# Reshaping a helical minibinder for an ACT domain-containing protein

The starting design is a 70-residue minibinder that lays two helices against its target, an ACT domain-containing protein from the FCB group. All structures and binding outcomes here are computed, not measured.

Target: MQTSLVLTIIGDDRPGLVGTLSRVVADHGGSWQESQMARLAGKFAGILRAEVPQEQAAALQRALDELSADGLQVVVESSSDSDPNSTVDVTIELVGSDRPGIVRELSQALVDQRVNIEEIRTGTSEAPMSGGRLFTANLRIRLPVGVSTQQLQESLEGLANEIMVDITLDEQPTTAASPT

Starting design: QIREVEEDIRMLEALIAALEAEIEEMEENGGDEEAEAGAAARARELRFLRRVYRFYLRKLRQLREEEARQ

Folding the sequences together gives this model.
């Protein structure tokens, strides 16, 4: 009997964090499944789905709690979400002058279209010319039933004019890896 | 200011053209892994510069519309 757990982690970035976490999971008969983790601003953080024998879940949770003594905070949740049906992946890319509120305004426009953000990456850089700072965002989203890419593109173009950014929307045909 | 943005656009166009030429030269001369990796890195840079270019074009268009309204 297996149970599915979602783990969130955060700690100071140092070598061996994944090894430490994976060893604790494996010691309780668990299997590391999906995960997304990254280093940012001196921290290492992310999310992991693990499957573990039901009789080991409480012991695993206690062992994960003990990792706080090593500076690794782990929060354990049961899996409660189901992935919706397959849809077309859409990528949104944004460039503009760095200022507060761009992410808020973009995310509100997506919420108004009932679109959830699957992944978001943001950053800042120096503009090549005038010495200001640029803000960039790359989002991956999935379109819900009833929302066309054209409809979303028109809404995002309106937003781009309103908040003075460039927004590009790309529809991904099948997968991230193209054959040949 | 409109003039500064126009100058930035001209410099972006020059940077883009130079990078396009660099990539074309790499593809004519290359065939090894180092040449292909270098061309891929330049292609990523070109894609970014083109996005910045479109942003500056939008910025210029809006500044001109605001000036015409005054």
């Amino acid at each position: 009997m297996q149970t599915s757990l979602v783990l969130t982690i955060i700690g100071d970035d140092r070598p061996g964090l994944v090894g430490t976490l994976s060893r604790v999971v494996a010691d309780h008969g668990g299997s590391w499944q999906e995960s997304q983790m990254a280093r940012l601003a001196g921290k290492f953080a992310g999310i992991l789905r693990a499957e573990v024998p039901q009789e080991q879940a409480a012991a695993l949770q206690r062992a994960l709690d003990e990792l706080s003594a090593d500076g690794l905070q782990v929060v354990v949740e049961s899996s409660s979400d189901s992935d919706p049906n397959s849809t077309v992946d859409v990528t949104i890319e944004l460039v503009g002058s760095d200022r507060p509120g761009i992410v808020r305004e973009l995310s509100q426009a997506l919420v108004d279209q009932r679109v959830n953000i699957e992944e978001i990456r943001t950053g800042t850089s120096e503009a090549p010319m005038s010495g200001g700072r640029l803000f960039t965002a790359n989002l991956r989203i999935r379109l819900p039933v009833g929302v066309s890419t054209q409809q979303l593109q028109e809404s995002l173009e309106g937003l781009a004019n309103e908040i003075m950014v460039d927004i590009t929307l790309d529809e991904q045909p099948t997968t991230a890896a193209s054959p040949t | 200011q409109i003039r500064e943005v126009e100058e930035d656009i001209r410099m972006l166009e020059a940077l883009i053209a130079a990078l396009e030429a660099e990539i074309e030269e790499m593809e004519e001369n290359g065939g090894d892994e180092e040449a292909e990796a270098g061309a891929a890195a330049r292609a990523r840079e070109l894609r970014f510069l083109r996005r910045v270019y479109r942003f500056y074009l939008r910025k210029l268009r809006q500044l001109r519309e605001e000036e015409a309204r005054q």

The binder's first helix meets the target's loop residue Met129. Its second crosses strands bearing Glu93, Val95, Leu134 and Asp166, and reaches Met164 and the helix around Asn161. Below, residues numbered above 70 always belong to the target.

Each variant is compared with the parent, the best design so far, and its replacements carry forward only if it ranks higher.

## Leucine in place of Phe55

Phe55, on the second helix, covers the target's Val95, Gly96, Ser97, Leu134, Met164 and Val165. What does a smaller hydrophobic residue do here?

The variant ranks higher and becomes the parent. Leucine keeps Gly96, Met164 and Val165, while Arg58 gains Met164 and Lys59 hydrogen-bonds to Ser97. Less bulk probably lets these neighbors settle closer.

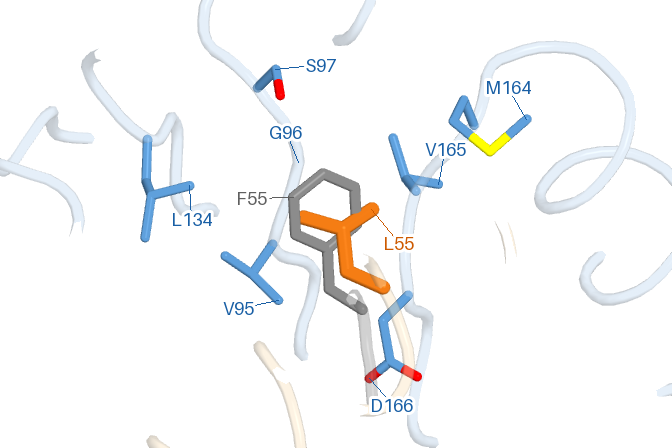
Leucine (orange) in place of Phe55 (gray), with target residues in blue, including Val95, Gly96 and Met164. Each close-up shows one of several predicted models, with close polar atoms joined by dashes; the discussion ignores those that don't recur across predictions.

## Isoleucine in place of Leu15, threonine in place of Arg47

In the parent, Leu15 rests against the target's Pro128 and Arg47 forms a salt bridge with Glu93. How much do these contacts matter?

The ranking is essentially unchanged. Isoleucine only grazes Pro128, threonine makes no lasting contact, and Arg61 loses a hydrogen bond to Asn161. These interactions appear dispensable here.

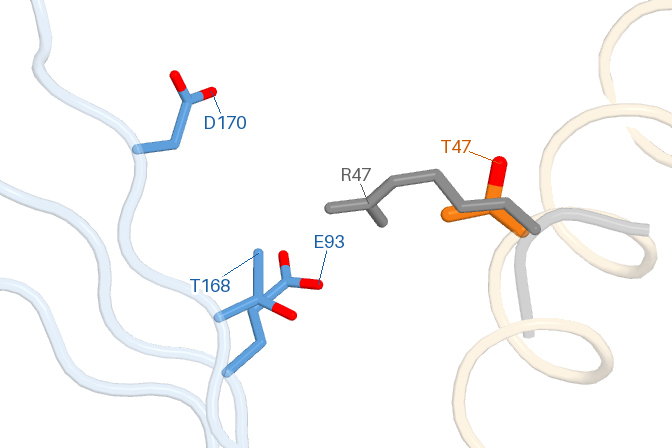
Threonine in place of Arg47, near Glu93, Thr168 and Asp170.

## Glutamate in place of Arg51, lysine in place of Arg54

Arg51 pairs with the target's Glu93, while Arg54 pairs with Asp166 and hydrogen-bonds to Thr168. Can one charge be reversed and the other carried by lysine?

Predicted binding is far weaker, and no reliable pose emerges. Glutamate may be repelled by the acidic strands, and lysine lacks arginine's broad hydrogen-bonding tip. Either could be responsible.

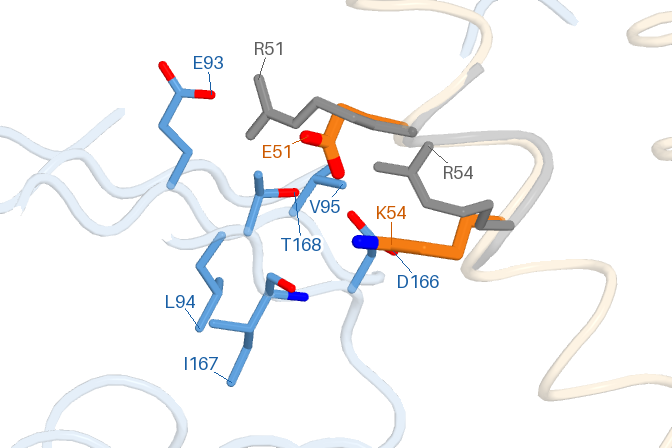
Glutamate in place of Arg51 and lysine in place of Arg54, laid onto the parent's pose near Glu93 and Asp166.

## Valine in place of Arg51

Here only Arg51, with its salt bridge to Glu93, changes. Does a short hydrophobic side chain suit the spot?

This variant ranks far lower. Valine touches Val95 and Asp166, but Val52 leaves Leu134, Arg54 loses Thr168 and Tyr56 loses Met129. A branched, nonpolar group beside Asp166 may unsettle the helix's fit.

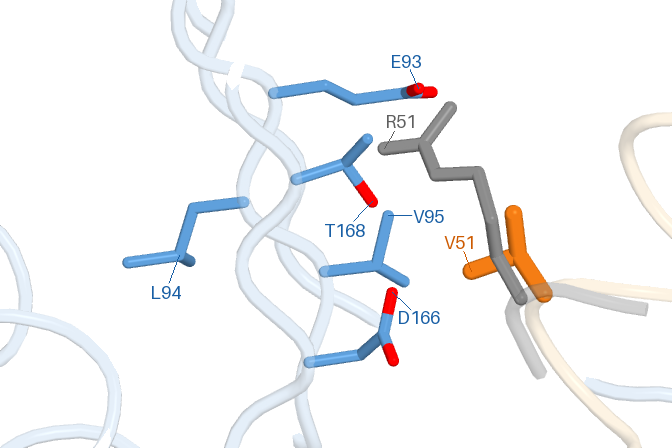
Valine in place of Arg51, near Glu93, Val95 and Asp166.

## Glutamine in place of Lys59

Lys59 hydrogen-bonds to the target's Ser97 and leans on Met164. Is its charge needed?

Predicted binding stays about level. Glutamine keeps the Ser97 bond but not Met164. Elsewhere, Glu4 bonds to Ser130 and Tyr56 to the Pro128 backbone, while Arg47, Leu49 and Tyr56 lose other contacts. A neutral hydrogen-bonding group seems sufficient.

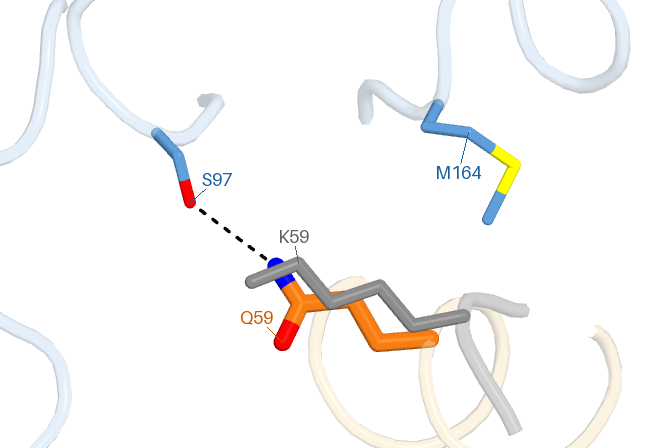
Glutamine in place of Lys59, with Ser97 and Met164.

## Glutamate in place of Met11, serine in place of Arg51

Met11 lies against the target's Met129, and Arg51 still pairs with Glu93. What happens with an acid at one and a small polar residue at the other?

The pair ranks higher, giving a new parent. Glutamate keeps the Met129 contact. Serine touches Val95 and hydrogen-bonds to Asp166, and Phe48 and Leu55 also reach Val95. Unlike valine, serine offers the aspartate a polar partner, which may explain the gain, though Glu11 could contribute too.

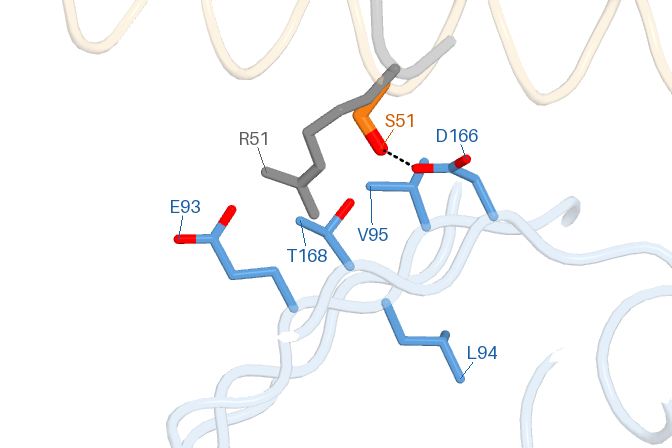
Serine in place of Arg51, near Glu93, Val95 and Asp166.

## Alanine in place of Tyr56

Tyr56, on the second helix, sits against the target's Met129. Can the binder spare its ring?

The variant falls far below the parent and has no dependable placement. The large side chain probably supports the Met129 loop, and may brace the binder's own helices.

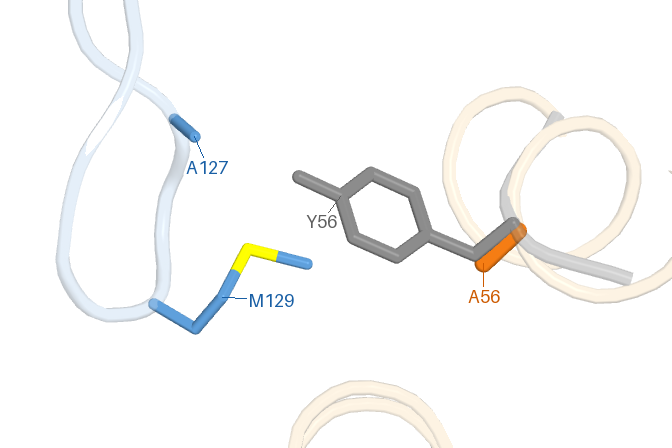
Alanine in place of Tyr56, laid onto the parent's pose beside Ala127 and Met129.

## Phenylalanine in place of Leu55, histidine in place of Lys59

Leu55 contacts Val95, Gly96, Met164 and Val165, while Lys59 meets Ser97 and Met164. How do rings fare at both positions?

Predicted binding is much weaker. Both rings touch Met164, but the Ser97 bond disappears, and neither position 55 nor Phe48 reaches Val95. Crowding would fit the earlier preference for leucine, although histidine may share the blame.

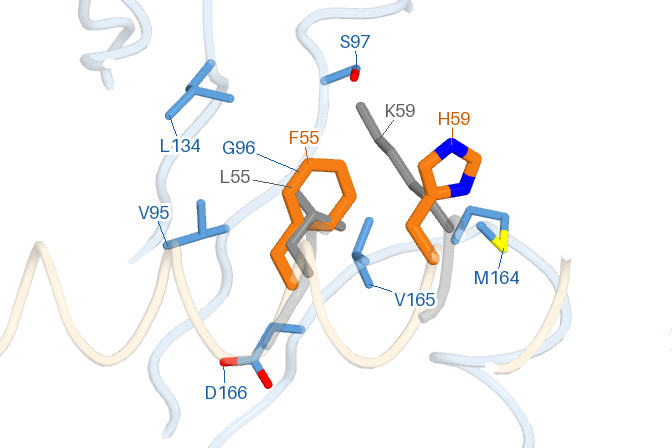
Phenylalanine in place of Leu55 and histidine in place of Lys59, near Val95, Ser97 and Met164.

## Glutamate in place of both Lys59 and Gln62

Both binder residues lie against the target's Met164, and Lys59 also bonds to Ser97. Does this end of the helix accept negative charge?

The variant ranks far lower. The binder shifts pose, and neither glutamate holds a contact. Nearby Glu157 and Asp166 may make the region unwelcoming to added acids.

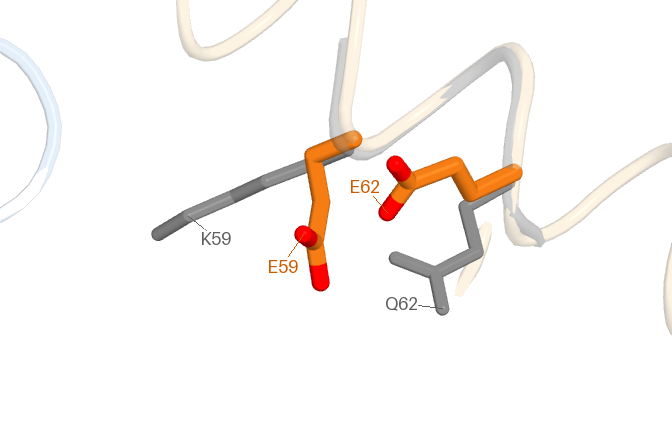
Glutamate in place of Lys59 and Gln62, with the parent laid onto the new pose and no target residue close enough to draw.

## Phenylalanine in place of Tyr56

This replacement keeps the ring that meets the target's Met129 and removes only its hydroxyl. Is the ring enough?

Predicted binding drops sharply, and as with alanine, the pose is uncertain. The hydroxyl therefore seems important, although the parent's contact with Met129 does not explain why.

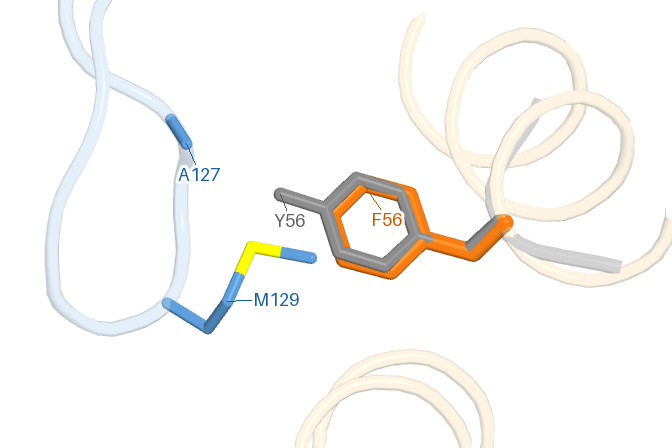
Phenylalanine in place of Tyr56, laid onto the parent's pose beside Ala127 and Met129.

## Glutamine in place of Asp8, arginine in place of Gln62

Asp8 touches Met129, and Gln62 touches Met164 across the interface. What do longer side chains do at these edges?

This variant ranks higher and takes over as parent. Both contacts persist, while Gln8 hydrogen-bonds to the Ser130 backbone and Arg62 to the Asn161 backbone. Glu11 also bonds to Ser130 and Tyr56 to the Gly131 backbone, though Leu55 leaves Met164. Extra reach toward exposed backbone plausibly helps, but neither replacement can take sole credit.

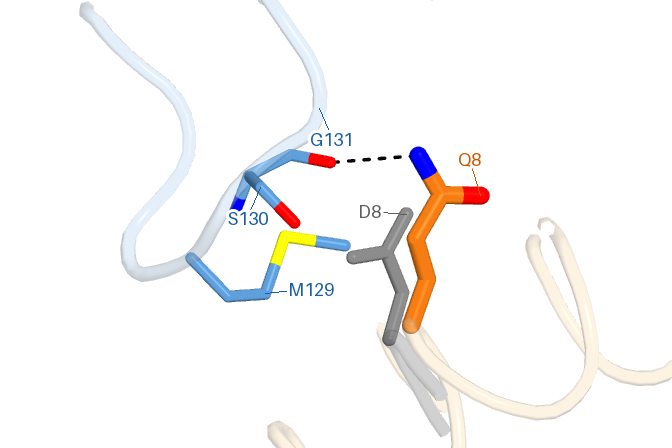
Glutamine in place of Asp8, beside Met129, Ser130 and Gly131.

## Histidine in place of Leu12, leucine in place of Arg54

Leu12 lies against Met129, and Arg54 engages Asp166 and Thr168. Can one site turn polar and the other hydrophobic?

The result ranks far below the parent. The pose changes, and neither new residue keeps hold of the target. Leucine cannot form Arg54's salt bridge, and histidine may suit methionine poorly, so either could be the cause.

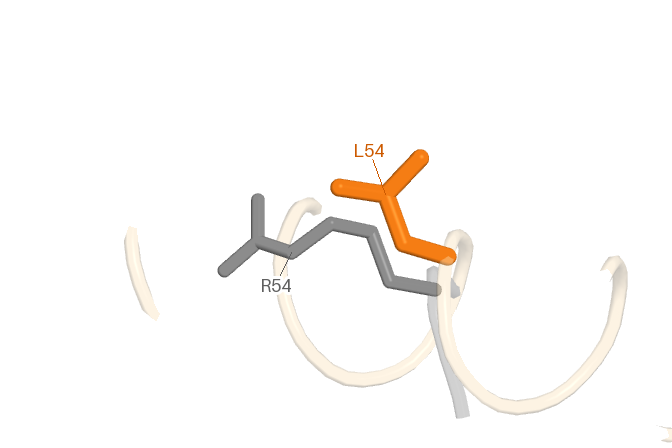
Leucine in place of Arg54, with the parent laid onto the new pose and no target residue close enough to draw.

## Tyrosine in place of both Phe48 and Arg61

Phe48 nestles among the target's Val95, Pro128 and Leu134, while Arg61 only brushes Asn161. Is there room for tyrosines?

Predicted binding weakens greatly. In an altered pose, Tyr48 keeps Val95 and Leu134 but trades Pro128 for Gly96, and Tyr61 finds no stable partner. A hydroxyl in the hydrophobic patch is a possible cause, though Tyr61 cannot be excluded.

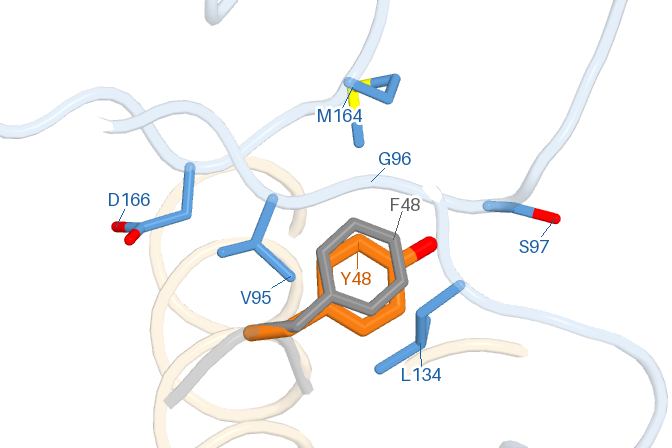
Tyrosine in place of Phe48, with the parent laid onto the new pose, near Val95, Gly96 and Leu134.

## Leucine in place of Gln8, serine in place of Arg62

Gln8 and Arg62 hydrogen-bond to the target's backbone at Ser130 and Asn161, and touch Met129 and Met164, respectively. Will a nonpolar residue and a short one serve?

The variant ranks much lower, with no trustworthy pose. Leucine's side chain cannot hydrogen-bond and serine is probably too short, so both edges may lose their grip.

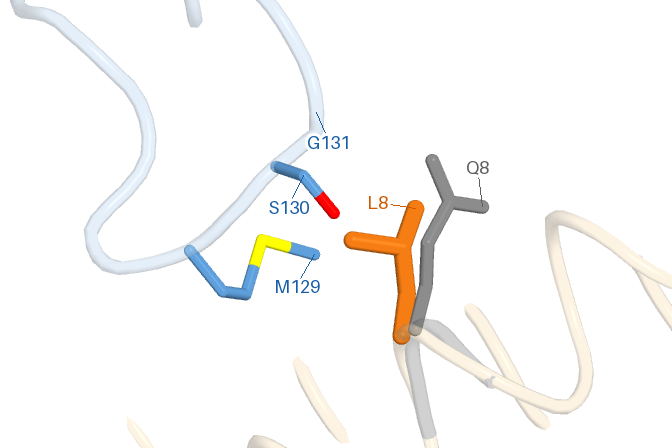
Leucine in place of Gln8, laid onto the parent's pose beside Met129, Ser130 and Gly131.

## Lysine in place of Arg54, glutamine in place of Leu55

Arg54 holds Asp166 and Thr168, and Leu55 covers Val95, Gly96 and Val165. What follows from keeping the charge while making its neighbor polar?

Far weaker binding is predicted, in a different pose. Lysine has no lasting contact, while glutamine moves to Met164 and bonds to the Val165 backbone. Losing arginine's reach, leucine's hydrophobic cover or both could explain it.

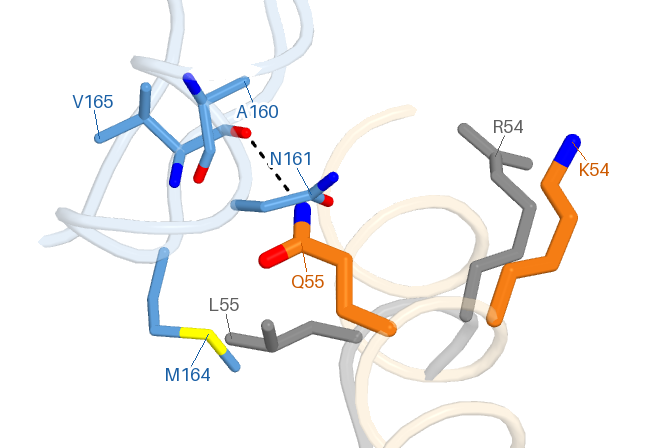
Lysine in place of Arg54 and glutamine in place of Leu55, with the parent laid onto the new pose, near Asn161, Met164 and Val165.

## Threonine in place of Val52, tyrosine in place of Leu55

Val52 rests on the target's Leu134, and Leu55 on Val95, Gly96 and Val165. Does this central patch accept hydroxyl groups?

The variant lands far lower in the ranking. The binder moves, leaving tyrosine against Met164 and threonine only just reaching it. Added polarity, bulk or both probably spoil the fit over the strands.

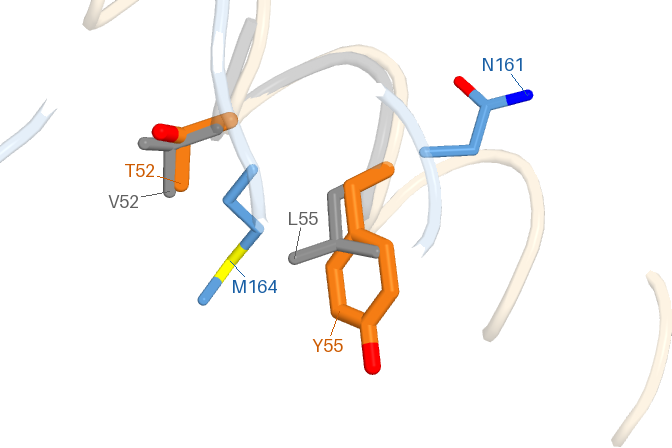
Threonine in place of Val52 and tyrosine in place of Leu55, with the parent laid onto the new pose, near Asn161 and Met164.

## What the predictions favor

The best design carries Gln8, Glu11, Ser51, Leu55 and Arg62. It ranks far above the start, and its interface is predicted with confidence.

Final design: QIREVEEQIRELEALIAALEAEIEEMEENGGDEEAEAGAAARARELRFLRSVYRLYLRKLRRLREEEARQ

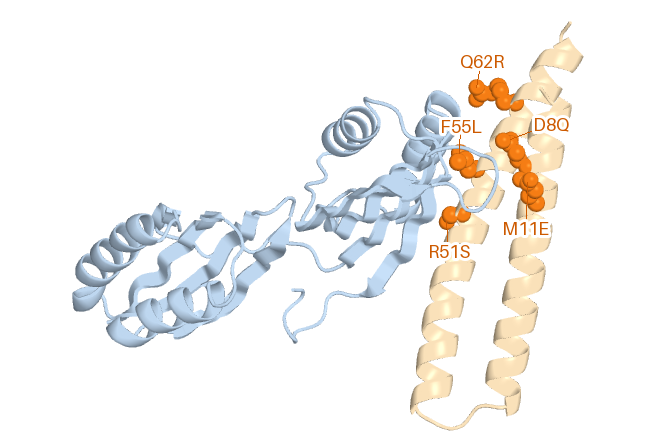
The final complex, with the target pale blue, the binder pale orange and side chains that differ from the start as orange spheres.

The predictions favor a hydrophobic center, with the binder's Phe48, Val52 and Leu55 over the target's Val95, Gly96 and Leu134, and leucine preferred to phenylalanine at 55. Beside it, Ser51 and Arg54 engage Asp166, while Arg58, never varied, reaches Glu157 and Asn161. The Met129 loop favors Tyr56, hydroxyl included, alongside Leu12 and the polar Gln8 and Glu11. At the opposite edge, lysine or glutamine at 59 bonds to Ser97, and Arg62 reaches the Asn161 backbone.

The clearest replacements to avoid are valine at 51 and alanine or phenylalanine at 56. Paired replacements also argue, less directly, against losing Arg54, making the center polar, or placing acids at 51, 59 and 62.